# Antibody variants against ribosomal protein bL12

The target was large ribosomal subunit protein bL12 from Streptococcus pneumoniae serotype 4.

Target sequence: ALNIENIIAEIKEASILELNDLVKAIEEEFGVTAAAPVAVAAADAADAGAAKDSFDVELTSAGDKKVGVIKVVREITGLGLKEAKELVDGAPALVKEGVATAEAEEIKAKLEEAGASVTLK

Starting antibody Fv, numbered sequentially along each chain: VH: QVQLVQSGAEVKKPGSSVKVSCKASGYSETNQQIHWVRQAPGQGLEWMGIIVPRYGSIYYNQRFKGRVTITADESTSTAYMELSSLRSEDTAVYYCARLPFELSPLDYWGQGTLVTVSS VL: DIVMTQTPLSLSVTPGQPASISCRSSQSLLEYEGSYELHWYLQKPGQSPQLLIYKASNRASGVPDRFSGSGSGTDFTLKISRVEAEDVGVYYCMQGDTYPFTFGQGTKLEIK

Predicted complex (target, then binder):
Amino acid sequence: ALNIENIIAEIKEASILELNDLVKAIEEEFGVTAAAPVAVAAADAADAGAAKDSFDVELTSAGDKKVGVIKVVREITGLGLKEAKELVDGAPALVKEGVATAEAEEIKAKLEEAGASVTLK
Amino acid sequence: QVQLVQSGAEVKKPGSSVKVSCKASGYSETNQQIHWVRQAPGQGLEWMGIIVPRYGSIYYNQRFKGRVTITADESTSTAYMELSSLRSEDTAVYYCARLPFELSPLDYWGQGTLVTVSS
Amino acid sequence: DIVMTQTPLSLSVTPGQPASISCRSSQSLLEYEGSYELHWYLQKPGQSPQLLIYKASNRASGVPDRFSGSGSGTDFTLKISRVEAEDVGVYYCMQGDTYPFTFGQGTKLEIK
């Protein structure tokens, strides 16, 4: 039996790097990989702690706010109006490739603010 | 308040290259987009390409593909256009510009850089 | 490439008279939010181009209200209700709809 409250307290005090080390140690000890729901939350936190340093930014969907999404795509890519509209109408489509993490997060935030769904790959 | 200041006039031999600089000043959001446009003597305007310095996005007019390279250094707020394999028909005034974008009426042109290609 | 064709290529106008310049695109420009990526520039002698009209009908800052733009699809018009001496120069239309961006050949306006 484990002292769960004590473990949680230590986890709350741990840095992201320490938590990553803990997850890796657990994975090694038990021969497992973290589950998909943890992977989704870990993907958000792992983007802060993971070593991946470049991403492709995919416009997954513009939703029902295509006009605003087109404007942001043009701001980021410099595409002409017709080219940007074709990119958005053809979602899912790549907006940028091979960009640094900070830039990828900025682009994602701008597109999501405009109403888009965005995937960092 | 925003100025685009270009490098000075140049005289070049055929087959050589020229690199024109375009420095933005007085502007905190320097150039979501910088366009390059040229004008041969007594002729109209020809769009050469665009760079979005913040995101590194670049597009060239295919008429210049393989001869033009557009770059930017965001830390100095400076864009560059390099044209290689110069010919006499490349003699022109070269402008950098911020053209109208979406609902922004802002339009800024550099003073132009005369590049003369003669043998 | 979209070809922008201006007519006339040269215009000589008595001060106080109206002027009209046509710009026709080889392809219909995309209507987007009720307007078009069609812009008008004036290049005064010895100067860089300066924006007059953006998105077909919007005057740029500081442009007198004697300048107006209109049109749709393939046909666009710049009008000057009363030409003044300071209006001398070459007028260009430009499409920002489709890469490569292209300009009309220019219309030279002179004072009689």

All structures and binding changes described here were computed, and none was checked by experiment.

## The heavy chain along target Arg74 to Gly78

Round 1 tried heavy-chain Q33F in CDR-H1, where Gln33 hydrogen-bonded to the backbone of target Arg74. Predicted affinity fell relative to the start. Phenylalanine found no stable partner, and two other hydrogen bonds to the target backbone disappeared. A ring with no polar group was probably a poor substitute for the amide.

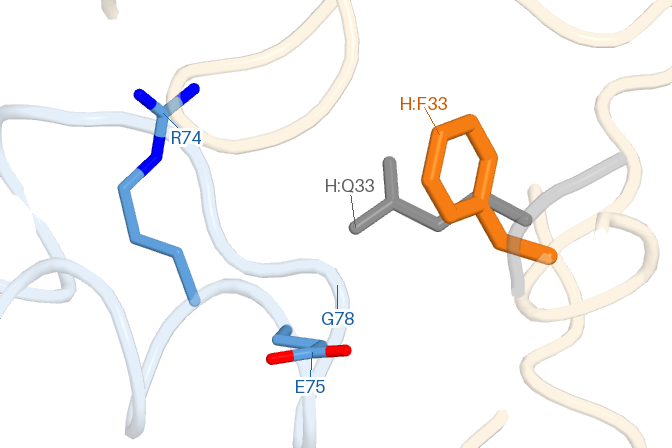
Heavy-chain Q33F, with the old side chain gray, the new one orange, and target Arg74, Glu75 and Gly78 blue. These views use one predicted model apiece and draw its polar contacts as dashes; a bond that most other predictions lack is treated as absent in the text.

In round 2, heavy-chain I50Q replaced a CDR-H2 isoleucine resting against target Gly78. Predicted binding was essentially unchanged, and the start remained the running best. Glutamine made the same contact, suggesting that this spot did not require a hydrophobic residue. Heavy-chain Gln33 lost its bond to Arg74 here too, so that bond alone may not explain round 1.

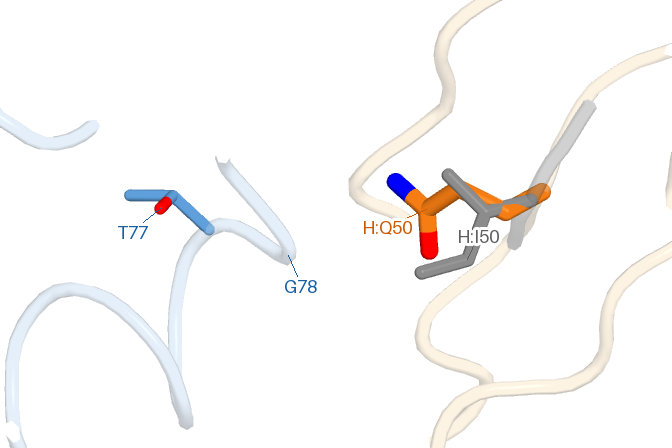
Heavy-chain I50Q beside target Thr77 and Gly78.

Round 3 returned to the glutamine bonded to target Arg74's backbone, with heavy-chain Q33D. Predicted affinity fell sharply. The complex could not be modelled reliably, leaving no contacts to interpret. One possibility is that aspartate, shorter and unable to donate a hydrogen bond, sat badly near backbone carbonyls and target Glu75.

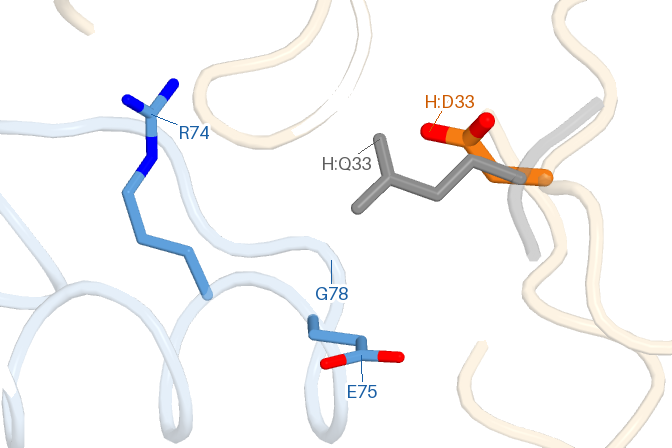
Heavy-chain Q33D with target Arg74, Glu75 and Gly78.

Round 4 tested heavy-chain F101R in CDR-H3, whose phenylalanine lay against target Arg74 and Glu75. It scored level with the running best and was not kept. Arginine only grazed Glu75, while heavy-chain Gln33 gained a bond to that residue's backbone. The ring's contacts seemed replaceable.

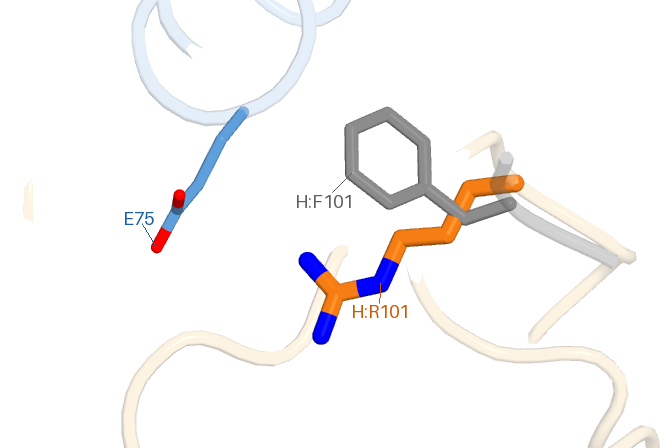
Heavy-chain F101R near target Glu75, with the old binder overlaid on the new pose.

## The light chain around target Leu81, Lys82 and Lys85

Round 5 made light-chain D97V in CDR-L3, where Asp97 formed backbone-to-backbone hydrogen bonds with target Leu81 and Lys82. Predicted binding was reduced. Valine kept both bonds, so the cost may have come from removing a negative charge near Lys82, or from contacts that shifted elsewhere.

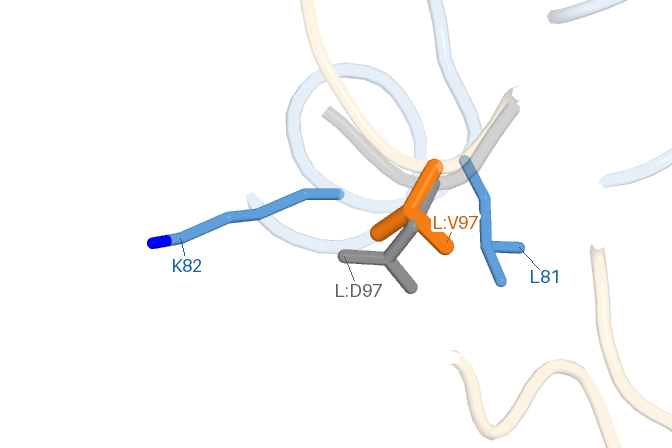
Light-chain D97V beside target Leu81 and Lys82.

In round 6, light-chain L30D changed a CDR-L1 leucine that touched target Leu81 and Lys85. Predicted affinity rose slightly, making this the running best. Aspartate traded those contacts for a salt bridge with Lys85. Pairing with the lysine's charge apparently suited this patch a little better than covering it with hydrocarbon.

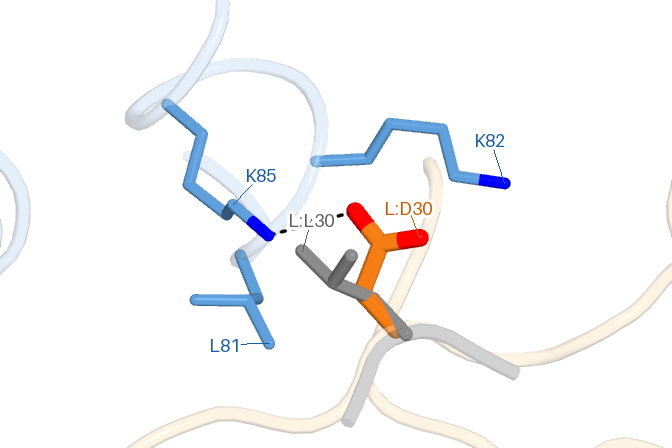
Light-chain L30D with target Leu81, Lys82 and Lys85.

## Heavy-chain hydrogen bonds to the target backbone

Round 7 repeated heavy-chain Q33F, now alongside light-chain L30D, again removing the amide bonded to target Arg74's backbone. The variant scored below the running best. This time the ring settled against target Glu75 and Gly78, but that contact apparently could not stand in for glutamine's polar interactions.

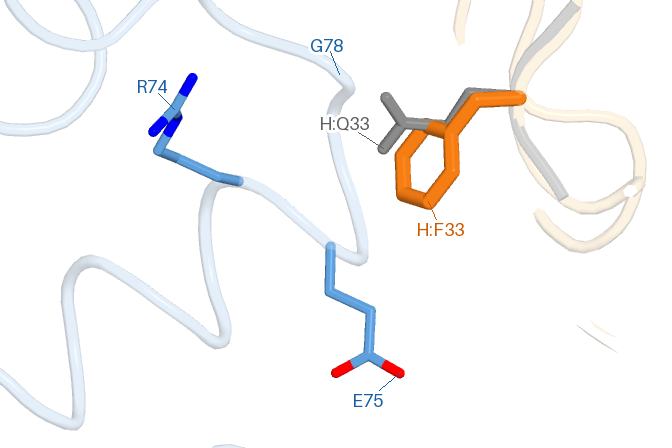
Heavy-chain Q33F near target Arg74, Glu75 and Gly78.

Round 8 tried heavy-chain S57Q in CDR-H2. Ser57 touched target Thr77 and hydrogen-bonded to both Lys96 and the backbone of Ile76. Predicted affinity fell. Glutamine retained the Thr77 contact but neither bond, probably because its longer side chain overshot partners that the small hydroxyl had reached neatly.

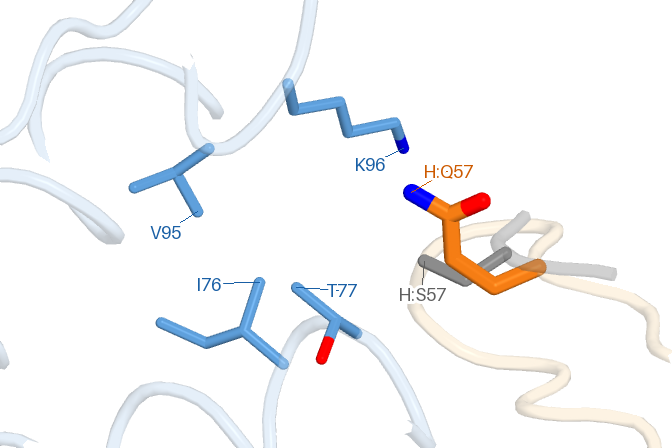
Heavy-chain S57Q with target Ile76, Thr77, Val95 and Lys96.

## CDR-L3 and the heavy-chain aromatics

In round 9, light-chain T98E replaced a CDR-L3 threonine that only brushed target Lys82 and Glu83. Predicted binding was reduced, although glutamate formed a salt bridge with Lys82. Nearby Glu83 may have opposed the added charge, and heavy-chain Leu103 also lost contact with target Lys71 and Glu75.

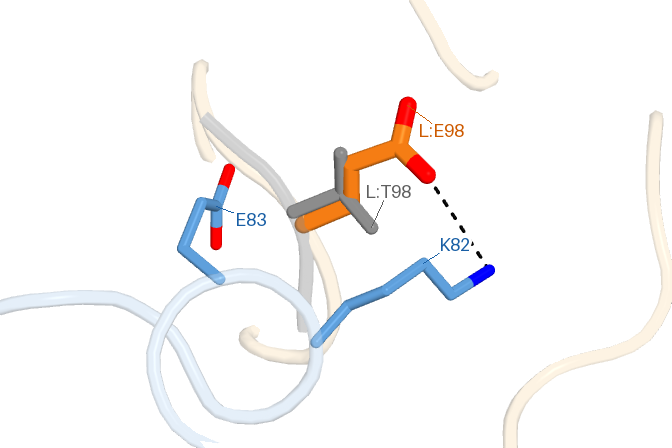
Light-chain T98E beside target Lys82 and Glu83.

Round 10 tested heavy-chain Y55N in CDR-H2. Tyr55 nestled against target Ile76, Glu103 and Ile107, hydrogen-bonded to Glu106, and used its backbone to bond with Lys96. The variant scored far below the running best. No trustworthy arrangement of the complex emerged, but asparagine was presumably too small and polar to cover the surface beneath the ring.

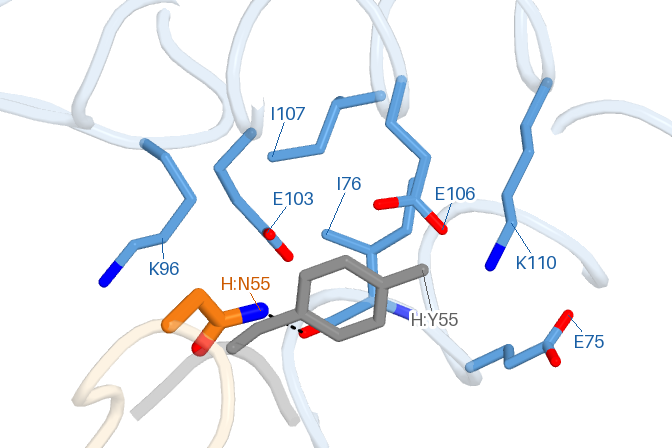
Heavy-chain Y55N amid target Ile76, Lys96, Glu103, Glu106 and Ile107.

Round 11 enlarged a CDR-H3 ring with heavy-chain F101W. In the running best, Phe101 made only glancing contact with target Arg74 and Glu75. Predicted binding held about steady, so phenylalanine stayed. Tryptophan leaned more fully on both residues, suggesting that extra contact here was worth little.

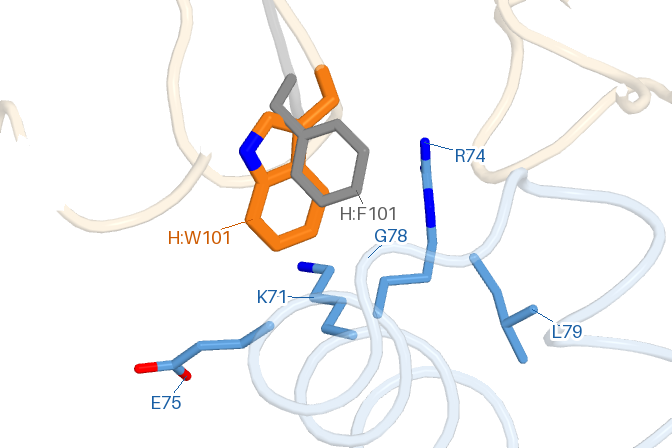
Heavy-chain F101W with target Lys71, Arg74, Glu75, Gly78 and Leu79.

Round 12 made light-chain Y99L in CDR-L3. Tyr99 lay against target Leu79 and Glu83, hydrogen-bonded to the backbone of Gly78, and bonded to Glu83 through its own backbone. Predicted binding improved, and the mutation joined L30D in the running best. Leucine kept everything except the Gly78 bond, while light-chain Asp30 gained contact with target Lys82. A smaller hydrophobic residue may have let the light chain settle more comfortably.

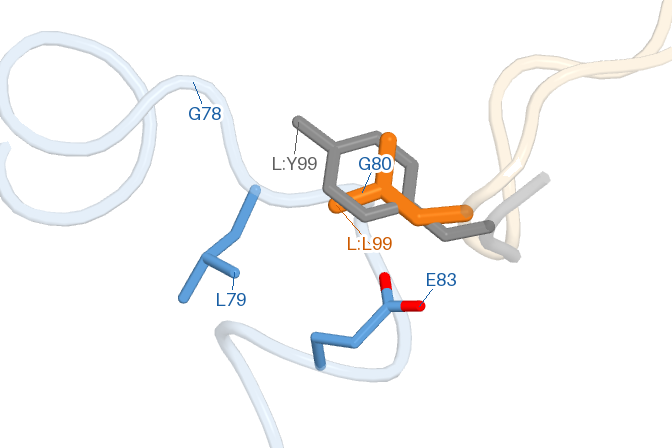
Light-chain Y99L beside target Gly78, Leu79, Gly80 and Glu83.

In round 13, heavy-chain F101T removed the CDR-H3 ring, which now rested on target Arg74 and Glu75. Predicted affinity hardly moved, and the mutation was left behind. Threonine had no consistent contact with the target. With arginine, tryptophan and threonine all tolerated, this side chain seemed to contribute little.

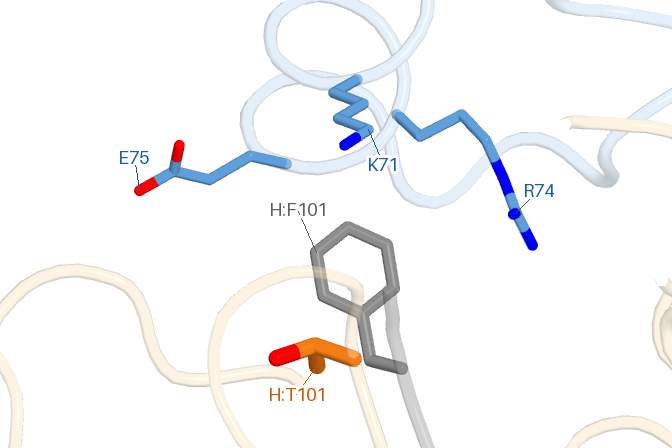
Heavy-chain F101T near target Lys71, Arg74 and Glu75.

## CDR-L1 and CDR-H2 against the target helices

Round 14 tried light-chain Y32F in CDR-L1. Tyr32 sat against target Val67, Ile70 and Leu81 and hydrogen-bonded to the backbone of Val67. The variant scored slightly above the running best and replaced it. Phenylalanine lost the bond, kept the hydrophobic contacts and added one with target Lys71. On this largely nonpolar patch, the ring probably mattered more than its hydroxyl.

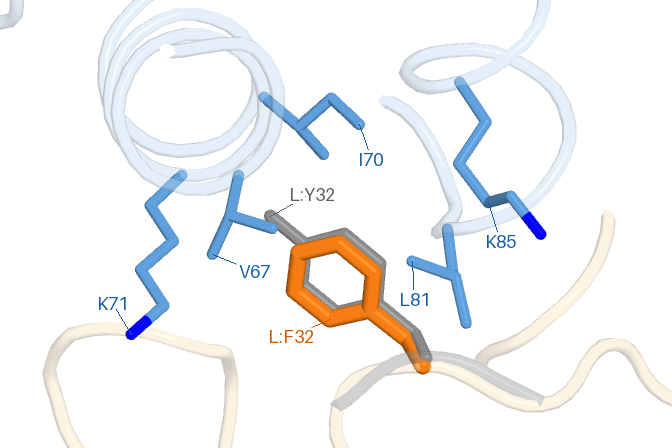
Light-chain Y32F with target Val67, Ile70, Lys71, Leu81 and Lys85, the old binder overlaid on the new pose.

Round 15 tested heavy-chain R54K in CDR-H2, where arginine formed a salt bridge with target Glu106. Predicted binding was effectively unchanged, and arginine was retained. Lysine made the same bridge, so either positive side chain appeared to serve.

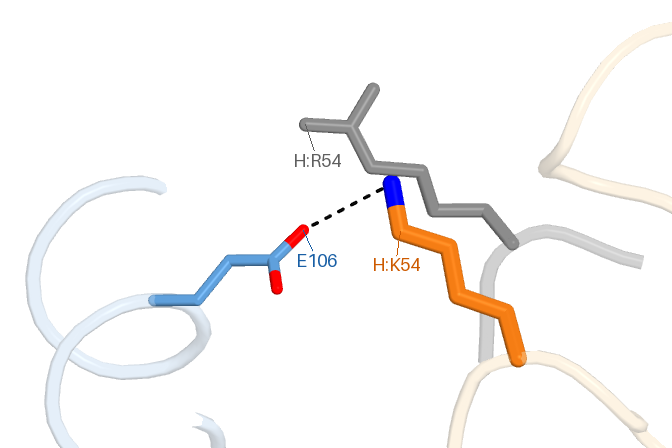
Heavy-chain R54K beside target Glu106.

In round 16, light-chain E33L replaced a CDR-L1 glutamate that touched target Val67 and formed a salt bridge with Lys71. It scored about even with the running best and was not carried forward. Leucine kept only the Val67 contact. The bridge may have barely repaid the cost of drawing its charges away from water.

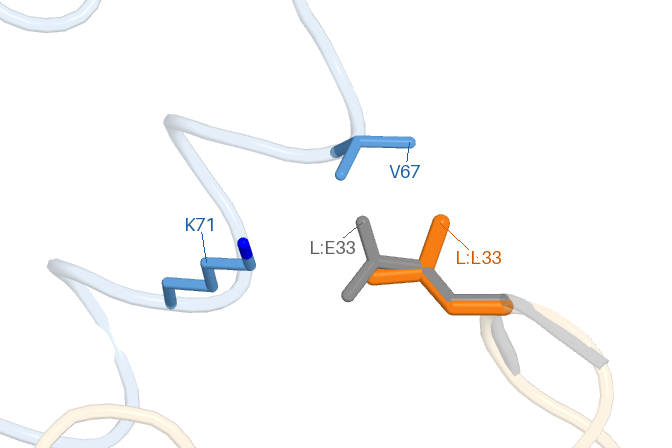
Light-chain E33L with target Val67 and Lys71.

Round 17 made heavy-chain V52N in CDR-H2, where valine lightly skimmed target Glu75 through Gly78. Predicted affinity fell. Asparagine gained a hydrogen bond to the backbone of Glu75, but heavy-chain Ser57 lost its bond to target Lys96. The new polar group may have disturbed the loop's fit.

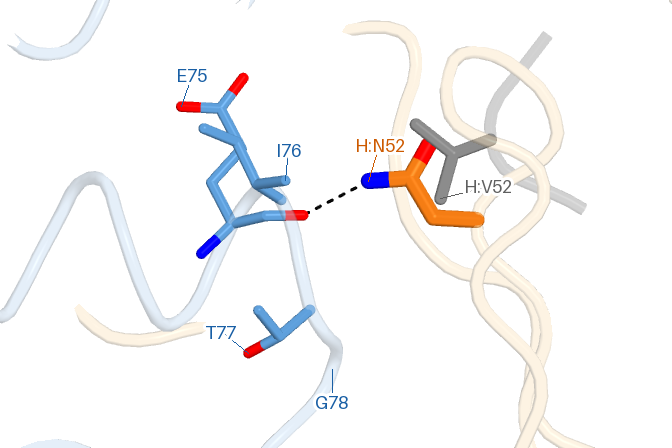
Heavy-chain V52N along target Glu75, Ile76, Thr77 and Gly78.

## The whole interface

The overall best design combined light-chain L30D, Y32F and Y99L with an unaltered heavy chain. Its predicted affinity was far above that of the start, and its interface was modelled with confidence.

Final sequence: VH: QVQLVQSGAEVKKPGSSVKVSCKASGYSETNQQIHWVRQAPGQGLEWMGIIVPRYGSIYYNQRFKGRVTITADESTSTAYMELSSLRSEDTAVYYCARLPFELSPLDYWGQGTLVTVSS VL: DIVMTQTPLSLSVTPGQPASISCRSSQSLDEFEGSYELHWYLQKPGQSPQLLIYKASNRASGVPDRFSGSGSGTDFTLKISRVEAEDVGVYYCMQGDTLPFTFGQGTKLEIK

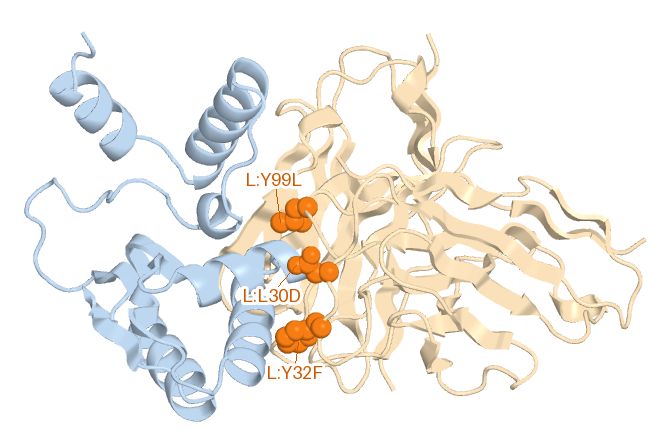
The final complex, with the target pale blue, the binder pale orange, and side chains that differ from the start as orange spheres.

## What bL12 wants from a binder

On the light chain, the predictions favored hydrophobic side chains over the target's nonpolar patches: Phe32 against Val67, Ile70 and Leu81, and Leu99 against Leu79. They also favored aspartates at light-chain positions 30 and 97. In the final model both paired with target Lys82, and Asp30 also reached Lys85. Light-chain Glu37 and heavy-chain Glu102 formed salt bridges with target Arg74, though neither was varied.

On the heavy chain, the predictions favored Tyr55's large ring over target Ile76 and Ile107, Gln33's amide and Ser57's small hydroxyl for bonds to the target backbone, and nonpolar Val52 beside them. Heavy-chain positions 50, 54 and 101 and light-chain position 33 tolerated the replacements tried.

The changes to avoid, by these predictions, were a ring or an acid at heavy-chain 33, asparagine at heavy-chain 52 or 55, the longer glutamine at heavy-chain 57, valine at light-chain 97 and glutamate at light-chain 98. A new hydrogen bond or salt bridge did not reliably raise predicted affinity, and two of the three retained mutations gave up a hydrogen bond while preserving hydrophobic contact.